Scientist: A glycine sits in a strand at this site, with no side chain to shield its backbone. It belongs to our target, a pyridoxamine 5'-phosphate oxidase family protein from Nisaea, and the binder is a nanobody.

The target sequence: MSEKQDMDPEAIALIDRASALFSKAPENADAPFRYPVLSTVARDGSPNGRTLVLRTANPATWQATLHTDSRAEKVAELAANDAAMLVFYDQQASMQLRLKGTISQKLDKAALKAIWEKLPASTRPNYRASLSTGSAISAAGDGIAPSGALSGFENFSVLTFTTETVDILQLARSGNRRYRLDVLSGTGTWLIP

The starting nanobody: QVQLQESGGGLVQPGGSLRLSCAASGFFIYLMIMSWVRQAPGEGREWVSAIIPRQGDTYYADSVKGRFTIARDNVKNTLYLLMDSLKSDDTAVYYCARARNDNFRSGDYDIWGQGTQVTVSS

Computed backbone of the complex, before any changes:
């Protein structure tokens, strides 16, 4: 059968719902998809993960960006192994979205500065702490905020997530649906939920 | 087999209209950035139009805006270029192409059709 393939309308509807939640999330602080878990591979090969804020979400390519402190453990992990996954869940929509792919940190200083200058002033102190995230401290609040000498920009970085596969799980009383698509090849298939 | 197959080209008078088709197999055009690209005799390839996945936003080169319309039929897995108000300098081989990324204006395509000839002559 070398004839043209039809795309299943149910698959189209499912992908459209996931894409809408993904692409709209960066601009809506109440959206659950704004706060995915980023999974990475630690240097010893073990899994590591944390919640980050979704800053951009390109619906055409499924590319995403996240902001990070350049001193964070995840930055060193990604330098060694750039494989990563973003995991999203929206309880009201009853949808899990998983993006599997790779992360780069290759924005130049001018591009980083442009993003930095657009940040709300209230977020910049997060990058001024005298100790890096995860450093041991003697008391709560130690090492967090010297007023003054550092701008914070020197600790600011952007993670670019390049998506290779998308896995969509829709939960429903009428029957769960699971679909996987390959971003580069433009193919996809239903999976057993 | 991943393939793109154009059709619908031909000879037309200035001011006339044509519809080009591009049948896709081996992948879903709904999921991909798709473009039309043309090559006039003795010239390099020129990007003409693109349509992006899902939302279906469309983009056009300045030389064709208002005269050409890109469209797709996801059921038939087919891309179209509706060409109106054709001019002699629209004469070219027209290709459909699948983009690797959203730099589709700069010509980063991994799959090309064979092309279909459009000739605008009085």
């Amino acid at each position: 059968m070398s004839e043209k393939q039809d795309m299943d309308p149910e698959a189209i509807a499912l992908i459209d719902r996931a894409s809408a939640l993904f692409s709209k999330a960066p601009e809506n602080a109440d959206a659950p998809f704004r706060y995915p878990v980023l999974s990475t591979v630690a240097r010893d090969g073990s899994p590591n993960g944390r919640t980050l804020v979704l800053r951009t979400a390109n619906p055409a390519t499924w590319q995403a960006t996240l902001h990070t402190d350049s001193r964070a453990e995840k930055v060193a992990e990604l330098a060694a192994n750039d494989a990563a996954m973003l995991v999203f869940y929206d309880q009201q929509a009853s949808m899990q979205l998983r993006l599997k792919g790779t992360i780069s940190q290759k924005l130049d200083k001018a591009a980083l500065k442009a993003i930095w200058e657009k940040l709300p002033a209230s977020t910049r102190p997060n990058y001024r702490a005298s100790l890096s995230t995860g450093s041991a401290i003697s008391a709560a609040g130690d090492g967090i905020a010297p007023s003054g000498a550092l701008s914070g920009f020197e600790n600011f970085s952007v993670l670019t997530f390049t998506t290779e596969t998308v896995d969509i799980l829709q939960l429903a009383r009428s029957g769960n649906r699971r679909y996987r698509l390959d971003v580069l090849s433009g193919t996809g298939t239903w999976l057993i939920p | 087999q991943v393939q793109l197959q154009e059709s619908g080209g031909g000879l037309v008078q200035p001011g006339g209209s044509l519809r080009l088709s591009c049948a896709a197999s081996g992948f879903f055009i709904y999921l991909m950035i798709m473009s039309w690209v043309r090559q006039a005799p003795g010239e390099g390839r020129e990007w003409v139009s693109a349509i992006i996945p899902r939302q279906g936003d469309t983009y056009y080169a300045d030389s064709v805006k208002g005269r050409f319309t890109i469209a797709r039929d996801n059921v038939k897995n087919t891309l179209y270029l509706l060409m109106d108000s054709l001019k002699s300098d629209d004469t070219a081989v027209y290709y459909c192409a699948r983009a690797r990324n959203d730099n589709f204006r700069s010509g980063d395509y991994d799959i090309w059709g064979q092309g279909t000839q459009v000739t605008v002559s009085s």

Colleague: That glycine is the target's Gly186, numbering each chain sequentially, with no antibody scheme. None of these binders has been made or assayed, so every structure and outcome is a prediction. Each trial changes the current lead, initially the starting nanobody.

Scientist: True or false: F28I+L31N is predicted to strengthen binding.

Colleague: False; predicted binding gets far weaker. In the binder's CDR1, Phe28 rests against target Gln5, Met7 and Thr187 and shares a backbone hydrogen bond with Gly186. Binder Leu31 lies against target Met7, Leu181, Gly186 and Thr187. The variant has no reliable placement. Losing a ring and putting an amide in a greasy patch could both hurt, and neither change is kept.

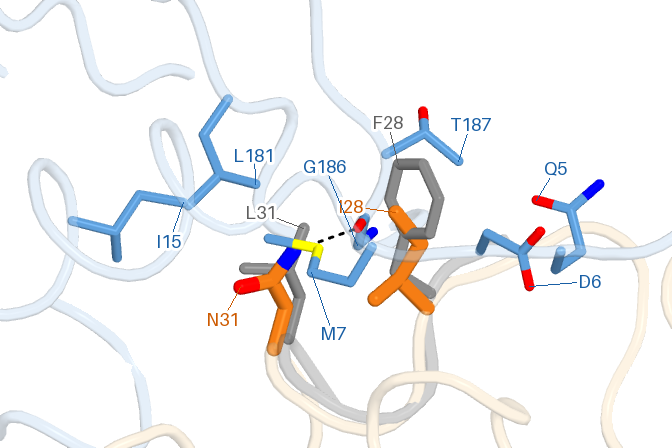
F28I+L31N near target Gln5, Met7, Leu181 and Gly186, with old side chains gray, new ones orange and target residues blue. In every panel, a dashed line is a polar contact in that particular model; the description keeps to bonds found in a majority of the models.

Scientist: What verdict would you give F27H+P53L+R54V?

Colleague: Unfavourable; modelled binding drops sharply. Binder Phe27 covers target Gly186. In CDR2, Pro53 meets target Ala60, while Arg54 lies against target Pro59 and hydrogen-bonds to Ser19. The variant cannot be placed with confidence, so the blame can't be divided. The starting design stays.

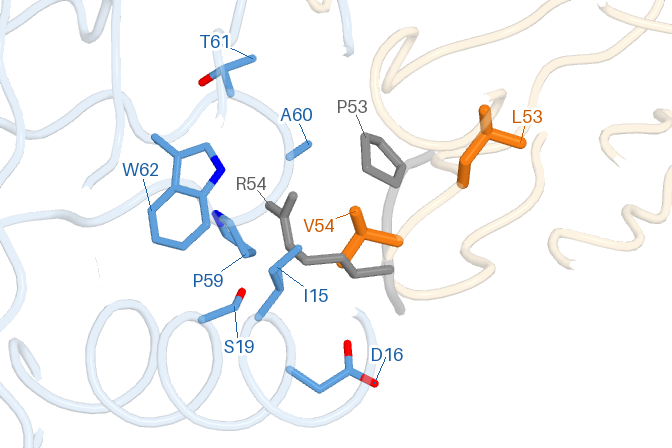
P53L+R54V laid onto the earlier design's pose, near target Ser19, Pro59 and Ala60.

Scientist: What happens to binding in the F28Y+S106R variant?

Colleague: It likely goes up, making this the current lead. Binder Tyr28 gives up target Gln5 but keeps Met7, Thr187 and the backbone bond to Gly186. Binder position 106, in CDR3, has no lasting contact before or after. Meanwhile, binder Arg54 gains a hydrogen bond to the target's Ala60 backbone and stops leaning on Ser19. Tyrosine preserves the aromatic ring, but the contacts don't reveal which change helps.

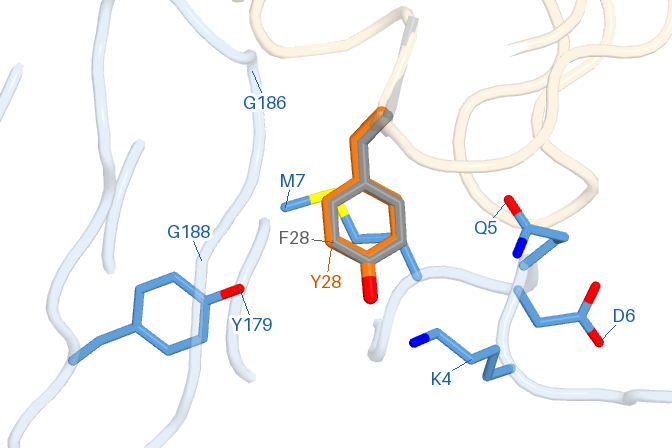
F28Y beside target Gln5, Met7 and Gly186.

Scientist: True or false: Y30F+L31W+D102T should strengthen binding.

Colleague: False; computed binding is much weaker, with no dependable pose. In the current lead, Tyr30 lies along target Met7, Ile12, Ile15 and Asp16, hydrogen-bonding to Asp16 and the Ile12 backbone. Phenylalanine lacks its hydroxyl, and tryptophan may crowd the space binder Leu31 fills. Binder Asp102 only grazes target Asn58, so I suspect the CDR1 changes, though neither is isolated.

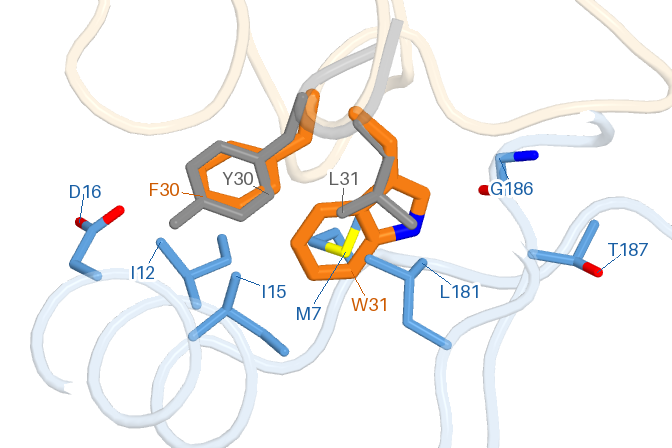
Y30F+L31W among target Met7, Ile12, Asp16 and Leu181.

Scientist: Your verdict on F27H+M32V+P53L?

Colleague: Unfavourable; predicted binding falls steeply. Binder Phe27 and Met32 both touch target Gly186, and binder Pro53 touches target Ala60. The new contacts are too uncertain to describe. F27H+P53L also appears in an earlier large loss, which casts suspicion on that pair without clearing the shorter, branched valine.

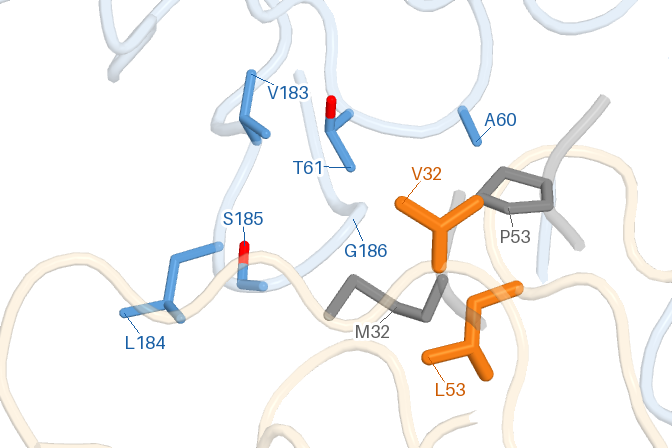
M32V+P53L near target Ala60, Leu184 and Gly186.

Scientist: What happens with Y28V+L31E+P53E?

Colleague: Binding likely goes far down, and no convincing pose emerges. Valine removes the binder's ring from target Met7. The glutamates put charges where binder Leu31 meets target Met7 and Leu181, and where binder Pro53 meets target Ala60. Burying carboxylates against nonpolar groups is usually costly, which may contribute.

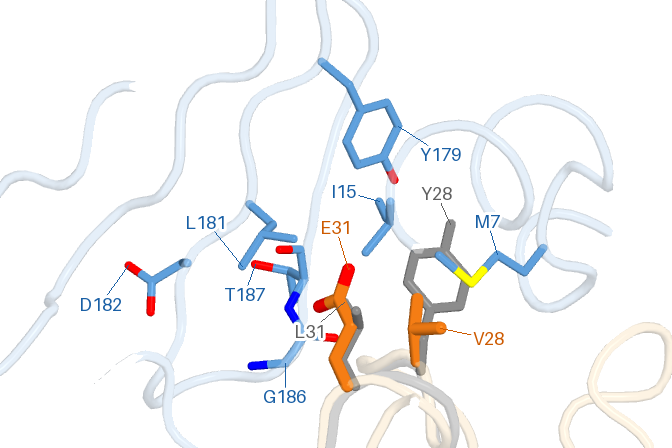
Y28V+L31E laid onto the earlier design's pose, near target Met7, Leu181 and Gly186.

Scientist: True or false: Y30N improves predicted binding.

Colleague: False; it gets weaker in the prediction. Binder Asn30 only brushes target Met7 and Ile12, losing tyrosine's contact with Ile15 and its hydrogen bonds to Ile12 and Asp16. Elsewhere, target Ala60 gains contact with binder Ile33 but loses its bond to binder Arg54. Asparagine can form hydrogen bonds, but it seems too short to make them with this helix.

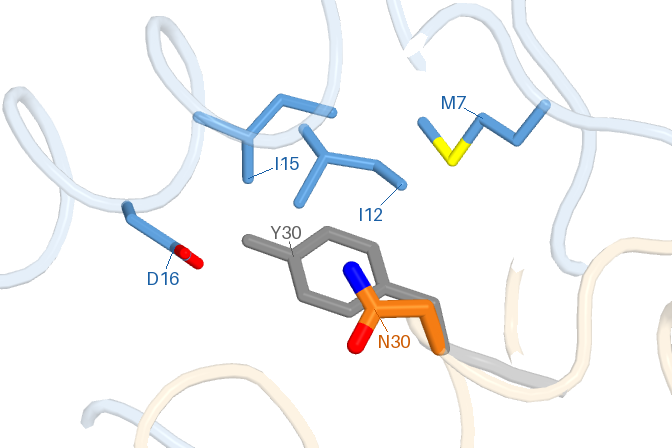
Y30N facing target Met7, Ile12, Ile15 and Asp16.

Scientist: How would you judge G26S+Y30D+P53W?

Colleague: Unfavourable; expected binding is far lower, and the placement is unreliable. In the current lead, the Gly26 backbone hydrogen-bonds to target Gln5, and serine could restrict its shape. Aspartate replaces binder Tyr30 with a negative charge near target Asp16, while tryptophan adds bulk where binder Pro53 meets target Ala60. Any of these could matter.

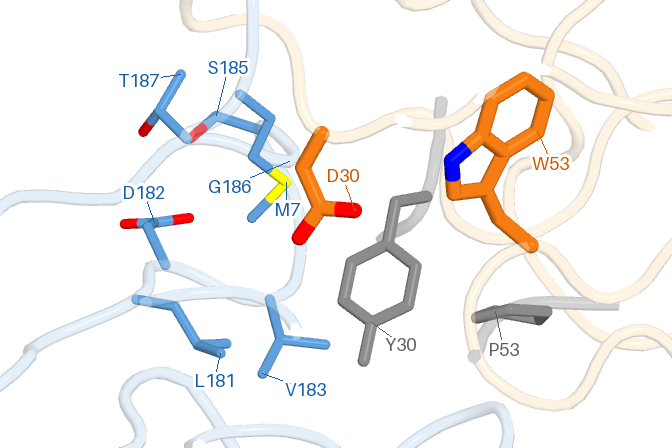
Y30D+P53W laid onto the earlier design's pose, with target Met7, Leu181 and Gly186.

Scientist: What becomes of binding with G26Y+Y28R+R54S?

Colleague: It likely goes down. Binder Tyr26 loses glycine's bond to target Gln5 and just skims Thr187. Binder Arg28 keeps target Met7 and the Gly186 bond, adding hydrogen bonds to the Gln5 and Asp6 backbones. But binder Ser54 scarcely reaches the target helix, whereas arginine touches target Ile15 and Trp62 and bonds to Ser19 and the Pro59 and Ala60 backbones. The losses may outweigh the new bonds.

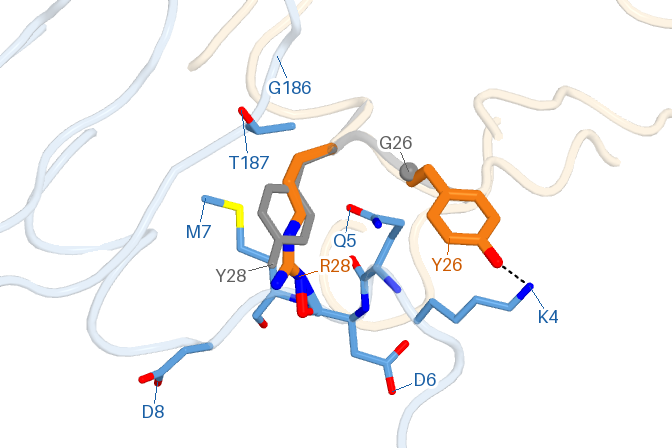
G26Y+Y28R beside target Gln5, Asp6, Met7 and Thr187.

Scientist: True or false: I33F is expected to strengthen binding.

Colleague: True; predicted binding improves, and I33F joins the current lead. Binder Ile33 has no stable contact, whereas Phe33 reaches target Thr61. Binder Met32 also gains target Leu184, and binder Arg54 trades target Ile15 and its Pro59 bond for a salt bridge with Asp16 and packing against Ser19. Binder Leu31 loses target Thr187. The larger ring plausibly extends the interface and resettles its neighbours.

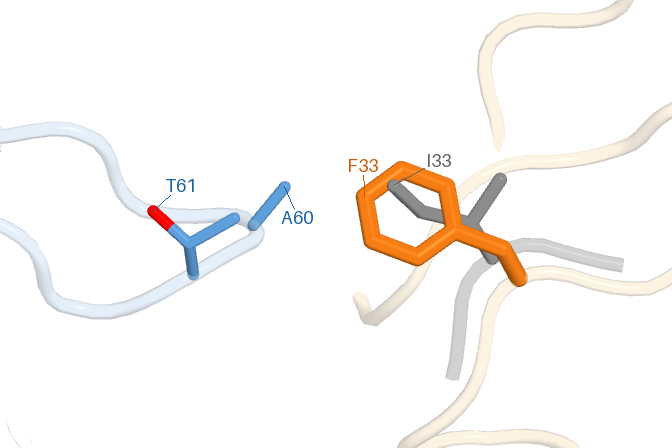
I33F next to target Ala60 and Thr61.

Scientist: What verdict does L31V get?

Colleague: Unfavourable; modelled binding goes down. Binder Val31 touches target Met7, Leu181 and Gly186, just as leucine does, so the differences lie elsewhere. Binder Tyr30 loses target Ile15 and its bond to Ile12, and the binder's framework Val75 loses a backbone bond to target Met7, although binder Tyr28 gains target Asp6. Perhaps the shorter side chain shifts how the nanobody sits.

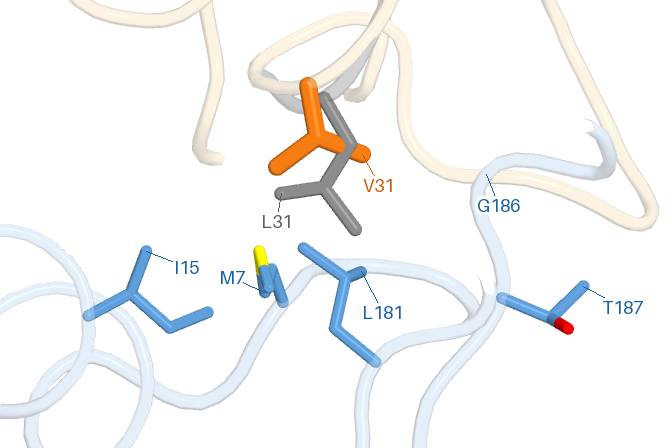
L31V among target Met7, Leu181 and Gly186.

Scientist: What happens in the F27E variant?

Colleague: Binding likely drops a long way, with no trustworthy pose. Binder Phe27 lies on target Gly186, where the absence of a side chain lets a ring approach closely. Glutamate is charged and prefers water, so it probably suits that surface poorly, though it might also disturb CDR1's shape.

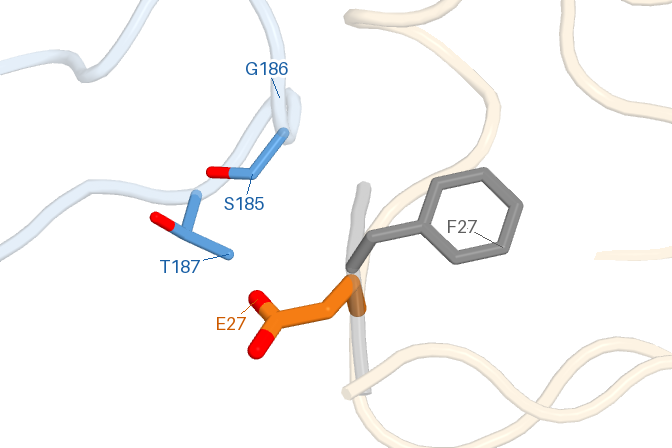
F27E near target Ser185, Gly186 and Thr187.

Scientist: True or false: Y28H+F33R+I52V strengthens modelled binding.

Colleague: False; it is predicted to be far weaker, and the new contacts are unresolved. Binder Tyr28 and Phe33 rest on target Met7 and Thr61 respectively, while binder Ile52 hardly touches target Ala60. A smaller, more polar ring and a charged chain may replace those aromatics poorly, but their effects can't be separated.

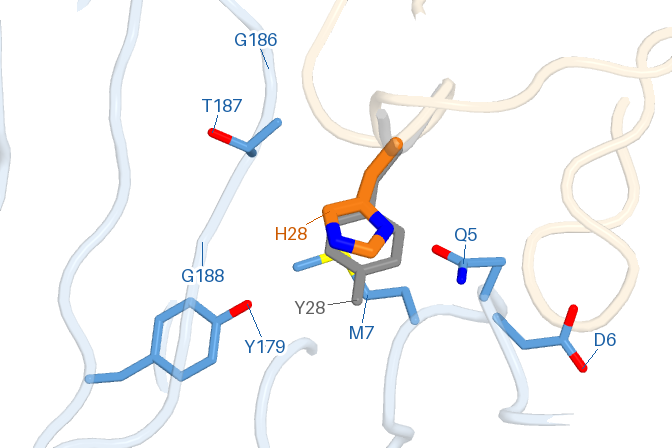
Y28H beside target Gln5, Met7 and Gly186.

Scientist: And your verdict on R54K+R98G?

Colleague: Unfavourable; computed binding declines. Binder Lys54 gives up arginine's links to target Asp16 and Ser19, instead touching Ile15, Ala60 and Trp62 and bonding to the Pro59 and Ala60 backbones. Binder Gly98 loses arginine's hydrogen bond to the target's Ser185 backbone, and binder Met32 loses target Leu184, while binder Tyr28 gains target Thr187. Since lysine finds new partners, R98G may be the costlier change.

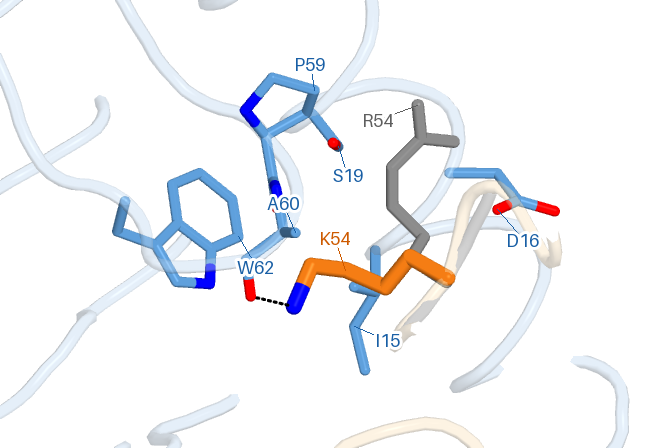
R54K among target Ile15, Asp16, Pro59, Ala60 and Trp62.

Scientist: What happens to binding with R54L+D102L+N103D?

Colleague: It likely goes up, and all three changes are kept. Binder Leu54 exchanges the salt bridge to target Asp16 and the bond to Ser19 for nonpolar contact with Ile15 and Trp62. In CDR3, Leu102 grazes target Asn58 where aspartate has no lasting contact, and position 103 has none either way. Binder Met32 gains target Ser185. Covering a greasy patch may repay the lost polar bonds, but no variant isolates R54L.

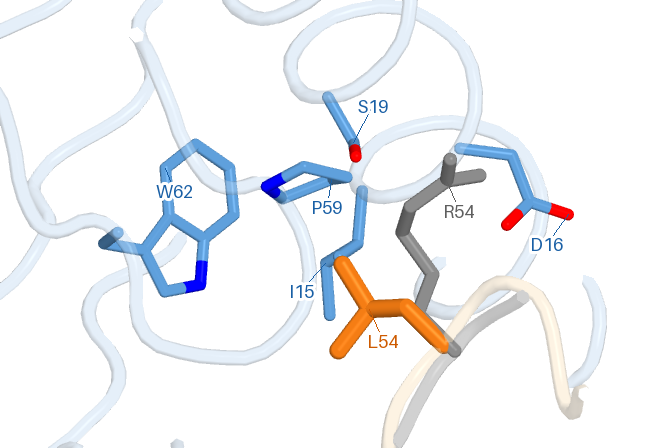
R54L near target Ile15, Asp16, Ser19 and Trp62.

Scientist: Which design comes out best overall?

Colleague: The one carrying F28Y+I33F+R54L+D102L+N103D+S106R. It is predicted to bind far better than the start, with a confidently modelled interface.

Its sequence: QVQLQESGGGLVQPGGSLRLSCAASGFYIYLMFMSWVRQAPGEGREWVSAIIPLQGDTYYADSVKGRFTIARDNVKNTLYLLMDSLKSDDTAVYYCARARNLDFRRGDYDIWGQGTQVTVSS

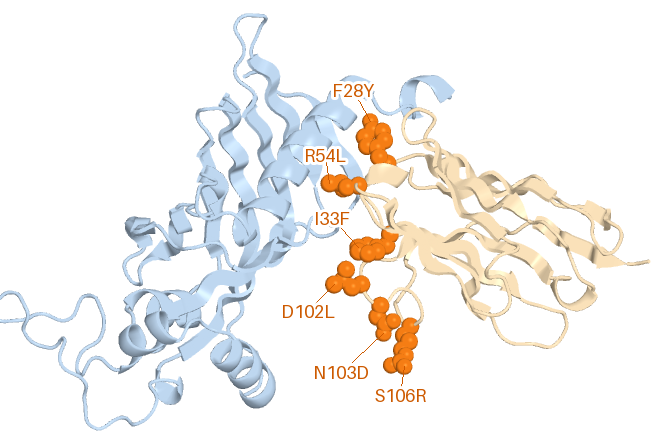
The whole final complex, target pale blue and binder pale orange, with side chains that differ from the start as orange spheres.

Scientist: So what does this target want from a binder?

Colleague: The predictions favor an aromatic, nonpolar CDR1 spread over target Met7, Leu181 and Gly186. Single changes give the clearest support to four binder residues: Phe27 over the target's glycine, Tyr30 reaching target Ile12 and Asp16, Leu31 in preference to valine, and Phe33 against target Thr61.

With less certainty, they favor binder Tyr28 on target Met7, binder Met32 along target Leu184 to Gly186, binder Pro53 against target Ala60, and binder Leu54 on target Ile15 and Trp62. The best design also keeps hydrogen bonds from binder Tyr28, Val75 and Arg98 to the target backbone at Gly186, Met7 and Ser185 respectively.

The predictions argue against a negative charge at binder position 27 and shorter side chains at 30 or 31. More tentatively, they discourage polar or charged replacements at 31, 33 and 53, where the favored side chains are nonpolar.